The binder covered a mostly helical surface of a type II toxin-antitoxin system ParD family antitoxin from an unclassified Brevundimonas. On this surface, aliphatic and aromatic side chains lay among polar and charged ones. All structures and effects described here came from computation, and none was measured experimentally.

Target sequence: MTQFRLHPVEQAFALAKTGQYRSRSEIARAMEKSGYTMADVNQLEGTSLTRQLNGLCRAAQADMAKTAA

Starting binder, an 87-residue minibinder: SRRRLLIRLQRLRDRMYRTAPINRKSALALLDRFKAAVEGFGGLDEAVRIIDAAKRRVRRIPSPNDVVELLRAINEALRQIEAILDQ

This is the structural model for those sequences.
């Protein structure tokens, strides 16, 4: 079976939306463990991407806290 | 060449990733740049239709900042255009 893999930026936003990660750095580490290369993870560098990813992490974690209440 | 066109489209996308917040407005602007490049190349009416369909998909996404769905619309369009360019 051919393994499907999203573009690194697309995967990072999918992970952020899960609420399981607090930051871009945690997402980058998780992506490396799942087989993304250092070059792939380096595509997440940048002020705009970091701001959007961290913001989505915070929003997704806040949503999880609401449903747990 | 068709290969060079595909590389140009991919570079436009990668530049958006680095220089702008990813939202509906920037996604539509990217698709407009895709359309301009494809039309300038000429003879790719189906690729133009794919881009217009992607723009409609982006407009239908309920939230203007749903980055996951915006990126899916963009990258699916690129995969479809790549298939045409390989013909």
């Amino acid at each position: 079976m051919t393994q499907f893999r999203l573009h690194p930026v697309e995967q990072a936003f999918a992970l952020a939306k899960t609420g399981q990660y607090r930051s871009r750095s945690e997402i980058a580490r998780a992506m490396e463990k799942s087989g993304y290369t250092m070059a792939d993870v380096n595509q997440l560098e940048g002020t705009s991407l970091t701001r959007q990813l961290n913001g989505l992490c915070r929003a997704a974690q806040a949503d999880m806290a609401k449903t747990a209440a | 060449s068709r290969r060079r066109l595909l590389i140009r489209l991919q570079r436009l996308r990668d530049r958006m990733y680095r220089t702008a917040p990813i939202n509906r407005k920037s996604a539509l602007a990217l698709l407009d740049r895709f359309k301009a490049a494809v039309e300038g190349f000429g003879g790719l009416d189906e690729a133009v239709r794919i881009i217009d369909a992607a723009k409609r998909r982006v407009r239908r996404i309920p939230s203007p900042n749903d980055v996951v769905e915006l990126l899916r619309a963009i990258n699916e369009a690129l995969r479809q255009i790549e298939a045409i360019l390989d013909q």

In helix 1 of the starting binder, Arg13 and Tyr17 rested against target His7, and Tyr17 also met target Val9. In the following loop, the backbones of Ala20 and Ile22 hydrogen-bonded to target Ser48 and Gln52, respectively. Binder Ile22, with Val67 and Val68 of helix 4, packed against target Phe13. Further along helix 4, Leu71 lay against target Val9 and Glu10, while Arg72 formed a salt bridge and Asn75 a hydrogen bond with that glutamate.

Each step mutated the working design, the best binder up to that point, which was replaced only when a variant improved on it.

The p.Val67Gly + p.Arg72Asn + p.Asn75Lys variant, set against the starting design, was predicted to be a roughly equivalent binder. Gly67 only grazed target Phe13, Asn72 lost the salt bridge, and Lys75 packed against target Leu6 and Glu10 in place of the earlier hydrogen bond. Binder Tyr17 gained a hydrogen bond to target Glu10, which may have offset these losses.

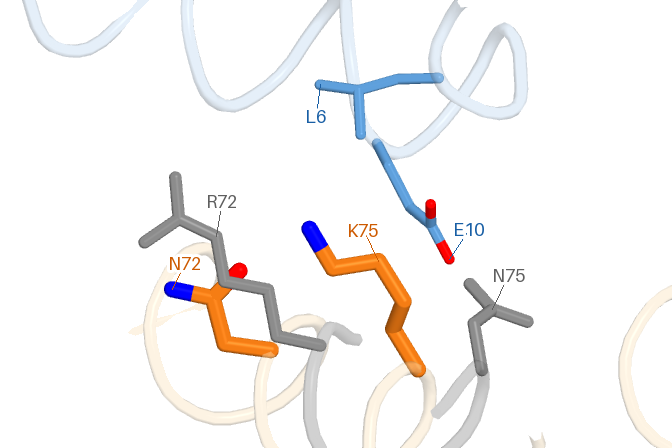
Mutations p.Asn75Lys and p.Arg72Asn near target Leu6 and Glu10, with old side chains gray, new ones orange and target residues blue. Each close-up shows one of several predicted models, with close polar atoms joined by dashes; a bond that most other predictions lack is treated as absent in the text.

Against the target, the p.Gln10Arg + p.Ala20Leu + p.Gln80Arg form was predicted to perform on a par with the working design. Leu20 gave up the backbone hydrogen bond to target Ser48 and merely brushed Ser48 and Gln52, which suggested that this bond was dispensable. Binder positions 10 and 80 made no lasting contact before or after.

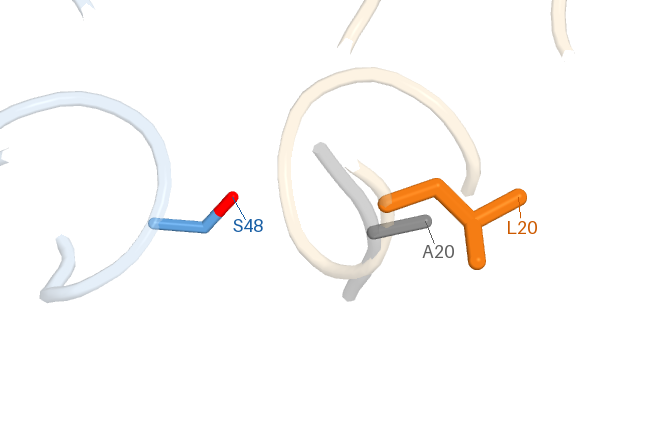
Mutation p.Ala20Leu beside target Ser48.

With p.Ala20Tyr + p.Val67Met, the predicted affinity rose sharply, and this variant became the working design. Tyr20 traded the backbone hydrogen bond for light contact with target Ser48 and Gln52, while Met67 kept the packing against target Phe13. A flexible methionine may have adapted well to the aromatic ring, but the contacts did not explain so large a gain, and neither mutation was tested alone.

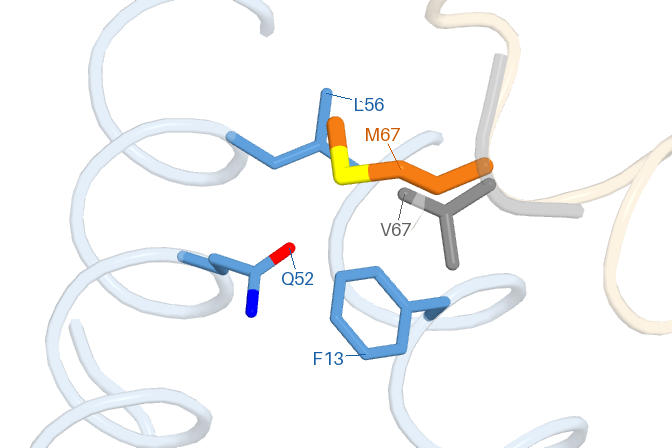
Mutation p.Val67Met with target Phe13, Gln52 and Leu56.

The combination p.Leu71Lys + p.Arg72Asn + p.Arg79Met was evaluated for its effect on binding, and the prediction was strongly unfavorable. No reliable complex was obtained. In the working design, Leu71 had covered target Val9, Glu10 and Phe13, Arg72 had only skimmed Glu10, and Arg79 had leaned on target Phe4. Placing a charge against the valine and phenylalanine was a plausible cause, since burying lysine costs it its hydration.

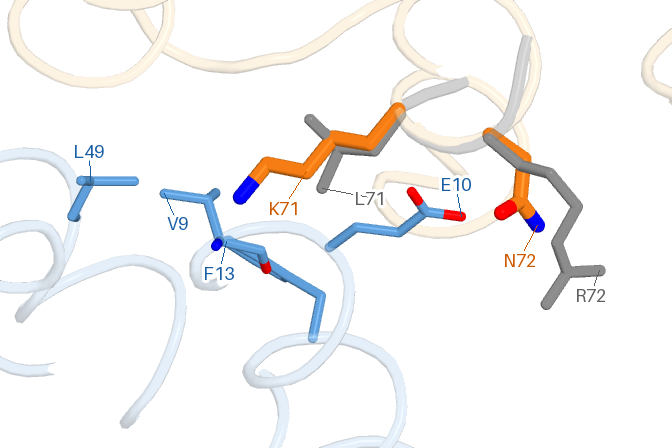
Mutations p.Leu71Lys and p.Arg72Asn laid onto the earlier pose, with target Val9, Glu10, Phe13 and Leu49.

The p.Ile22Ala + p.Arg79His variant was predicted to be a much weaker binder than the working design, and it could not be placed with confidence. Ile22 had supplied both packing against target Phe13 and a backbone hydrogen bond to target Gln52. Alanine could in principle keep that bond but offered far less nonpolar surface. The change at Arg79, which had contacted target Phe4, may also have contributed.

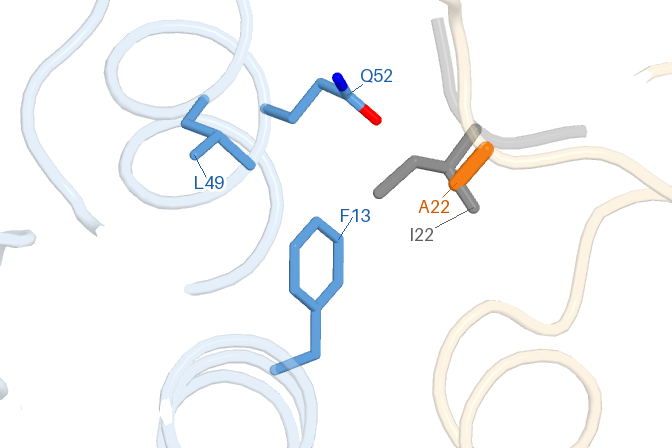
Mutation p.Ile22Ala with target Phe13, Leu49 and Gln52.

The p.Tyr20Ser + p.Pro21Thr + p.Ile22Thr + p.Leu71Met form performed far worse than the working design in the prediction, with no dependable binding position. Tyr20 and Pro21 had only brushed target Ser48 and Gln52, whereas Ile22 and Leu71 had both packed against target Phe13. Threonine at 22 retained branching but added a hydroxyl at a nonpolar contact. With the loop so altered, the conservative methionine could not be judged separately.

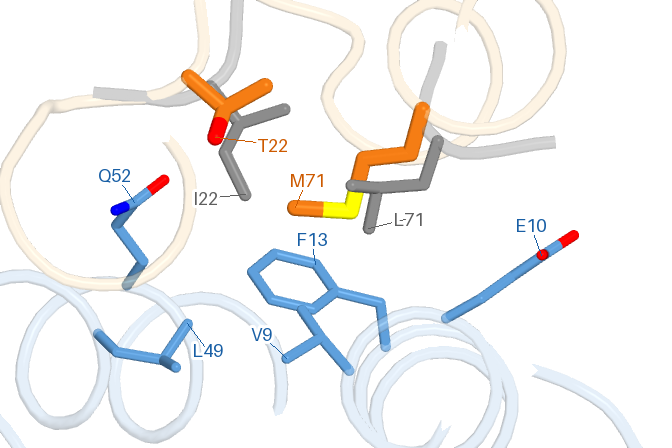
Mutations p.Leu71Met and p.Ile22Thr with target Val9, Glu10, Phe13, Leu49 and Gln52.

With p.Ile22His + p.Arg79Phe, the modelled affinity fell steeply, and the binder's placement became uncertain. The mutated residues had previously contacted target Phe13 and Gln52 (Ile22) and Phe4 (Arg79). A flat, polar imidazole was probably a poor substitute for isoleucine, and any benefit from an aromatic residue near target Phe4 was not enough to compensate.

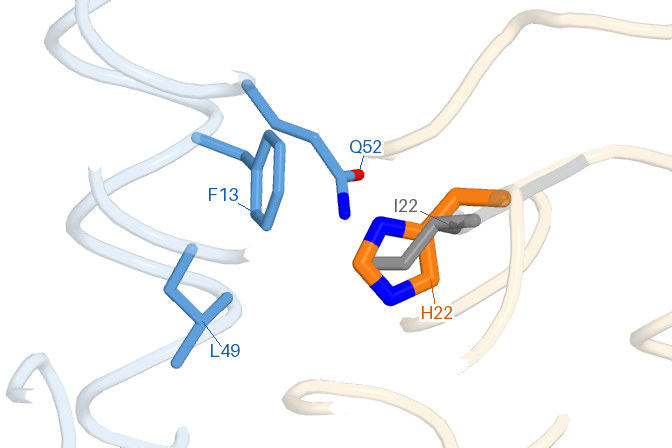
Mutation p.Ile22His with target Phe13, Leu49 and Gln52.

For p.Arg13Tyr + p.Tyr17Gly + p.Leu71His + p.Arg79Glu, the computed effect on binding was highly unfavorable, and no credible pose emerged. Glycine removed the ring that had covered target His7 and Val9, and histidine put a polar group where leucine had met target Val9 and Phe13. The binder residues that had contacted target His7 from position 13 and Phe4 from position 79 changed too, so no single cause could be assigned.

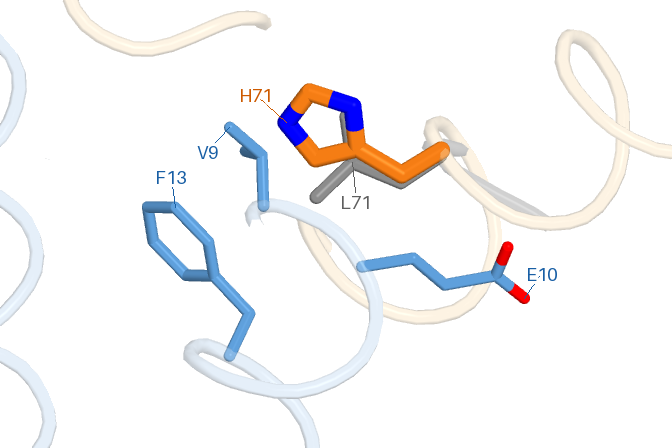
Mutation p.Leu71His laid onto the earlier pose, with target Val9, Glu10 and Phe13.

Set against the working design, the p.Met67Ala + p.Glu76Gln + p.Asp86Glu variant was predicted to be a much stronger binder, and it was carried forward. Ala67 still packed against target Phe13, and binder positions 76 and 86 stayed clear of the target. Alanine favors helices and may have let helix 4 sit closer to the ring, although the loss of a negative charge at 76 could also have mattered.

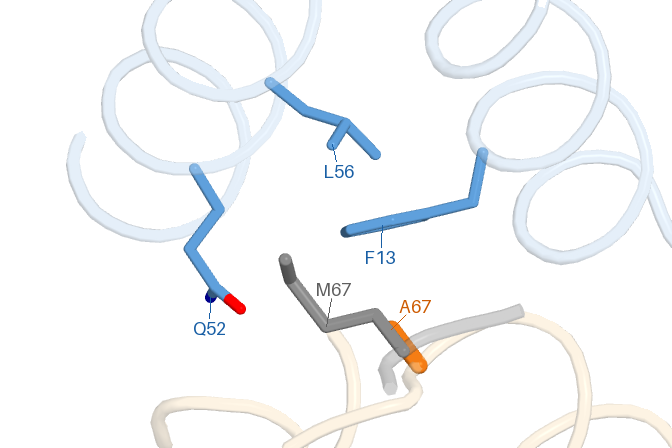
Mutation p.Met67Ala with target Phe13, Gln52 and Leu56.

The p.Thr19Pro + p.Ala67Ile form was expected to perform far worse than the working design. Ile67 reached target Gln52 as well as Phe13, and Pro19 grazed target Ser48 as threonine had. Binder Arg18 gained a hydrogen bond to the backbone of target Glu45, and the Tyr20 backbone gained one to target Ser48. These added contacts did not account for the decline, which might have reflected strain from proline at the end of helix 1 or crowding at 67.

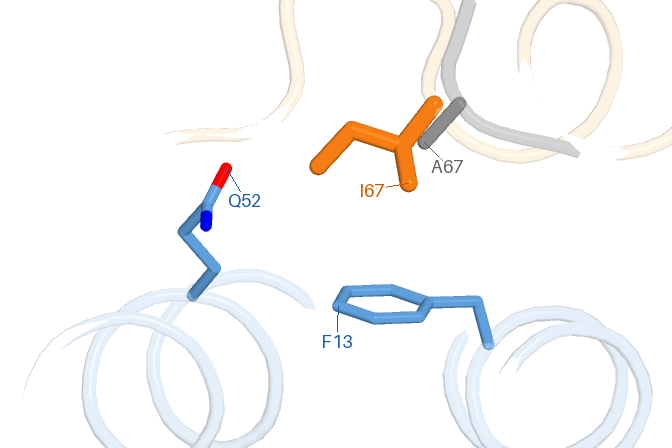
Mutation p.Ala67Ile with target Phe13 and Gln52.

With p.Arg15Asn + p.Tyr20Gln + p.Gln80Met + p.Glu86Asp, the predicted affinity dropped markedly. Gln20 touched target Ser48 and Gln52 as lightly as tyrosine had, and the other mutated positions remained out of steady contact. The contacts therefore offered no explanation. Loss of the aromatic ring and the weaker helix preference of asparagine and aspartate were both possibilities.

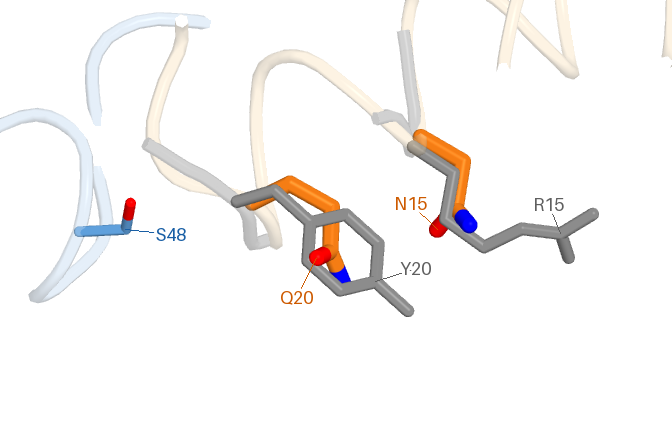
Mutations p.Tyr20Gln and p.Arg15Asn, shown with target Ser48.

The prediction for p.Tyr20Ala + p.Phe34Lys + p.Ala67Pro was strongly unfavorable, and the complex could not be modelled reliably. Tyr20 had lightly touched target Ser48 and Gln52, and Ala67 had packed against target Phe13. Proline could have disturbed the start of helix 4. Binder Phe34 had no stable target contact, but a lysine at this helix 2 position may have destabilized the fold.

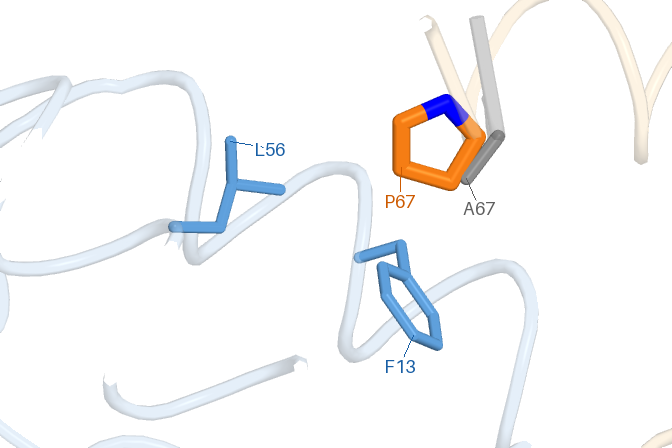
Mutation p.Ala67Pro with target Phe13 and Leu56.

The p.Tyr17Leu + p.Tyr20Lys + p.Leu71Arg variant was computed to be a far weaker binder than the working design and lacked a trustworthy pose. It replaced the ring covering target His7 and Val9 and the one near target Ser48 and Gln52. Arginine at 71 might have paired with target Glu10, but, like lysine earlier, it probably suited the adjacent Val9 and Phe13 poorly.

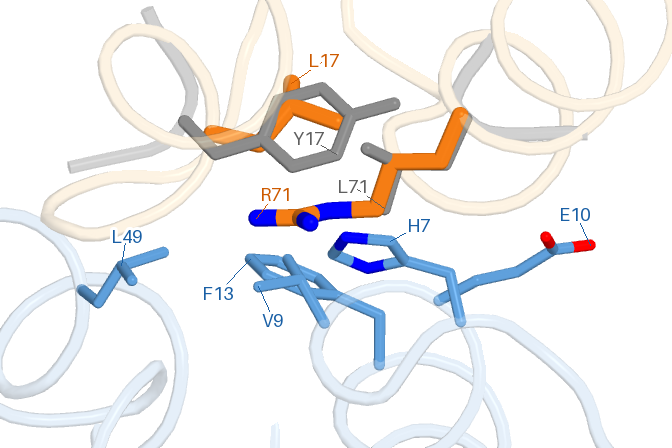
Mutations p.Leu71Arg and p.Tyr17Leu laid onto the earlier pose, with target His7, Val9, Glu10, Phe13 and Leu49.

In the model, the p.Val68Phe + p.Leu71His + p.Arg72His form performed much worse than the working design, again without a well-defined complex. Val68 and Leu71 had both lain against target Phe13, and Arg72 had been in slight contact with target Glu10. Replacing compact aliphatic side chains with rigid rings may have overfilled the space around the phenylalanine.

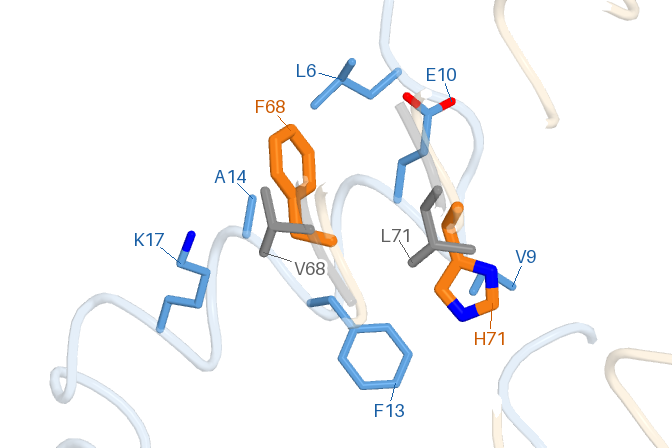
Mutations p.Val68Phe and p.Leu71His with target Leu6, Val9, Glu10, Phe13, Ala14 and Lys17.

With p.Pro21Asn + p.Asp66Ala + p.Leu71Asn + p.Arg72Ser, the expected affinity fell substantially. Asn71 kept contact with target Glu10 but lost Val9 and Phe13. Ala66 lost a faint contact with target Lys17, and Ser72, like arginine, only skimmed target Glu10. Binder Asn75 exchanged its hydrogen bond to that glutamate for packing. Asn21 gained hydrogen bonds to target Ser48 and Gln52, and binder Arg79 gained a salt bridge to target Glu10, but these polar additions apparently could not make up for the lost nonpolar packing.

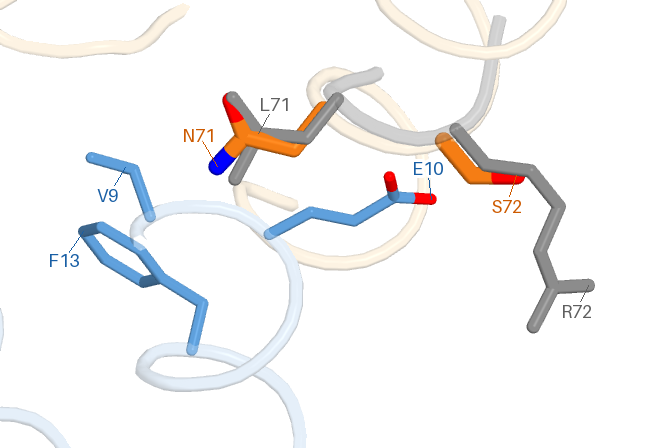
Mutations p.Leu71Asn and p.Arg72Ser with target Val9, Glu10 and Phe13.

The effect of p.Tyr17Gln + p.Ile22Pro + p.Asn75Ser on binding was predicted to be very unfavorable, and no convincing placement was found. Proline lacks a backbone NH and restricts loop geometry, which could have disrupted the contacts that Ile22 made with target Gln52 and Phe13. Glutamine removed the aromatic cover of target His7 and Val9, and serine was shorter than the asparagine that had reached target His7 and Glu10.

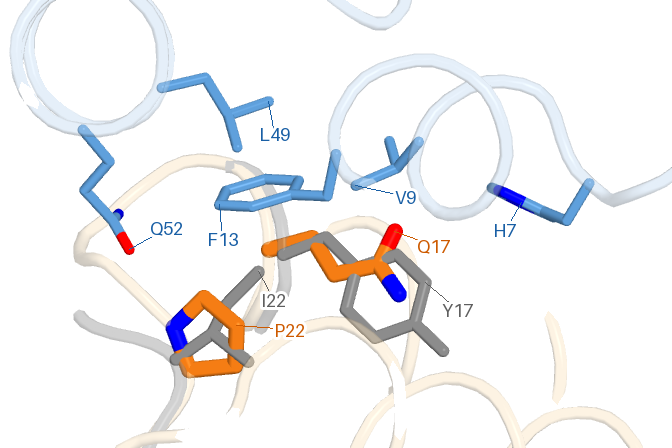
Mutations p.Ile22Pro and p.Tyr17Gln laid onto the earlier pose, with target His7, Val9, Phe13, Leu49 and Gln52.

The p.Pro21Ala + p.Ile22Leu variant was predicted to bind far more weakly than the working design, and its pose was unresolved. Leucine matches isoleucine in size and hydrophobicity, so the contact with target Phe13 may have required a particular shape. Alternatively, Pro21, despite only grazing target Ser48 and Gln52, may have held the loop in position.

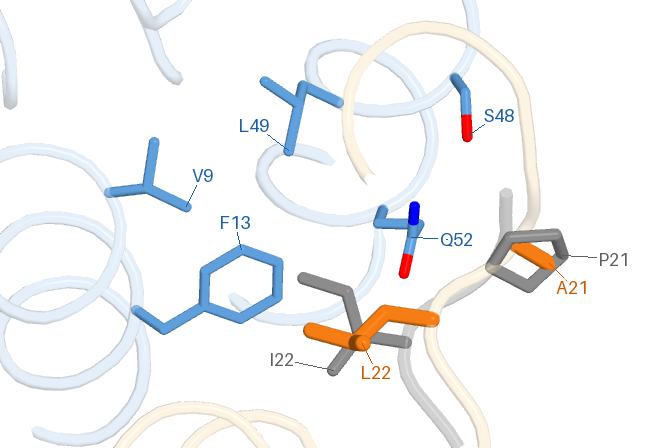
Mutations p.Ile22Leu and p.Pro21Ala with target Val9, Phe13, Ser48, Leu49 and Gln52.

The p.Gln10Arg + p.Met16Gly + p.Gly40Ala + p.Ile50Thr form was predicted to perform better than the working design and replaced it. None of these positions, in binder helices 1 to 3, contacted the target steadily before or after. The gain was presumably indirect, perhaps through altered helix packing, and could not be credited to any one mutation.

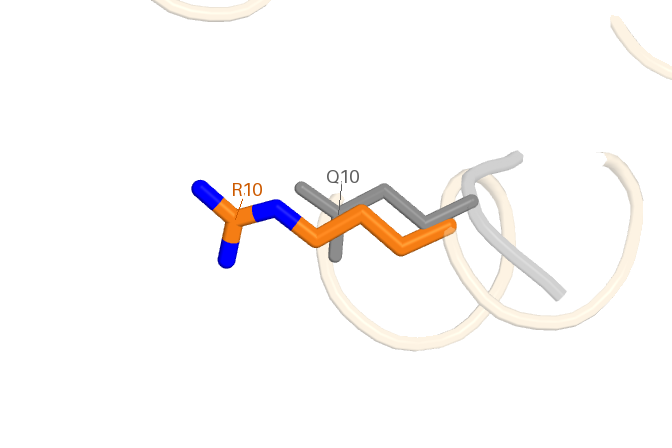
Mutation p.Gln10Arg, with no target residue close enough to be drawn.

This variant was the best overall, with a confidently modelled interface and far better predicted binding than the start. It carried p.Gln10Arg + p.Met16Gly + p.Ala20Tyr + p.Gly40Ala + p.Ile50Thr + p.Val67Ala + p.Glu76Gln + p.Asp86Glu.

Final sequence: SRRRLLIRLRRLRDRGYRTYPINRKSALALLDRFKAAVEAFGGLDEAVRTIDAAKRRVRRIPSPNDAVELLRAINQALRQIEAILEQ

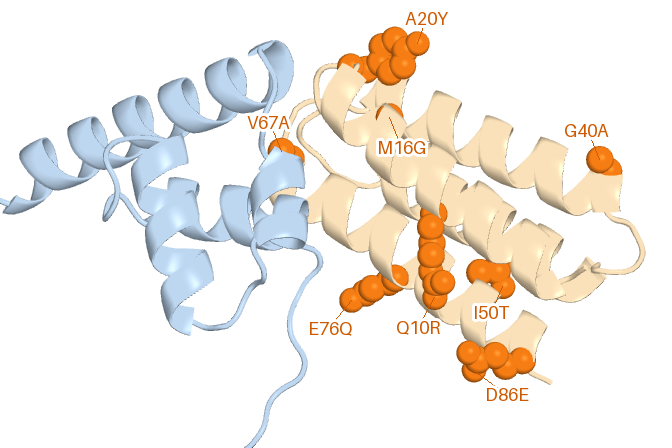
The whole final complex, with the target pale blue, the binder pale orange and side chains that differ from the start as orange spheres.

The predictions favored a binder that surrounded target Phe13 and Val9 with closely fitting nonpolar side chains. These were isoleucine at 22, with its backbone bonded to target Gln52, leucine at 71, valine at 68 and a small alanine at 67. Around this core, binder Tyr17 covered target His7 and Val9, Arg13 and Asn75 packed against His7, and Asp14 hydrogen-bonded to it. Target Glu10 took a salt bridge from binder Arg72 and a hydrogen bond from Asn75, although this pair had been replaced once at no net predicted cost. Tyrosine at 20 accompanied the better designs despite its slight contact.

Every variant that altered binder Tyr17, Ile22 or Leu71 was predicted to be far worse, though always in combination with other mutations. The predictions thus argued against polar or charged residues at 22 and 71, large rings at 68, new prolines at 19, 22 or 67, and extra peripheral hydrogen bonds gained at the expense of packing against target Phe13.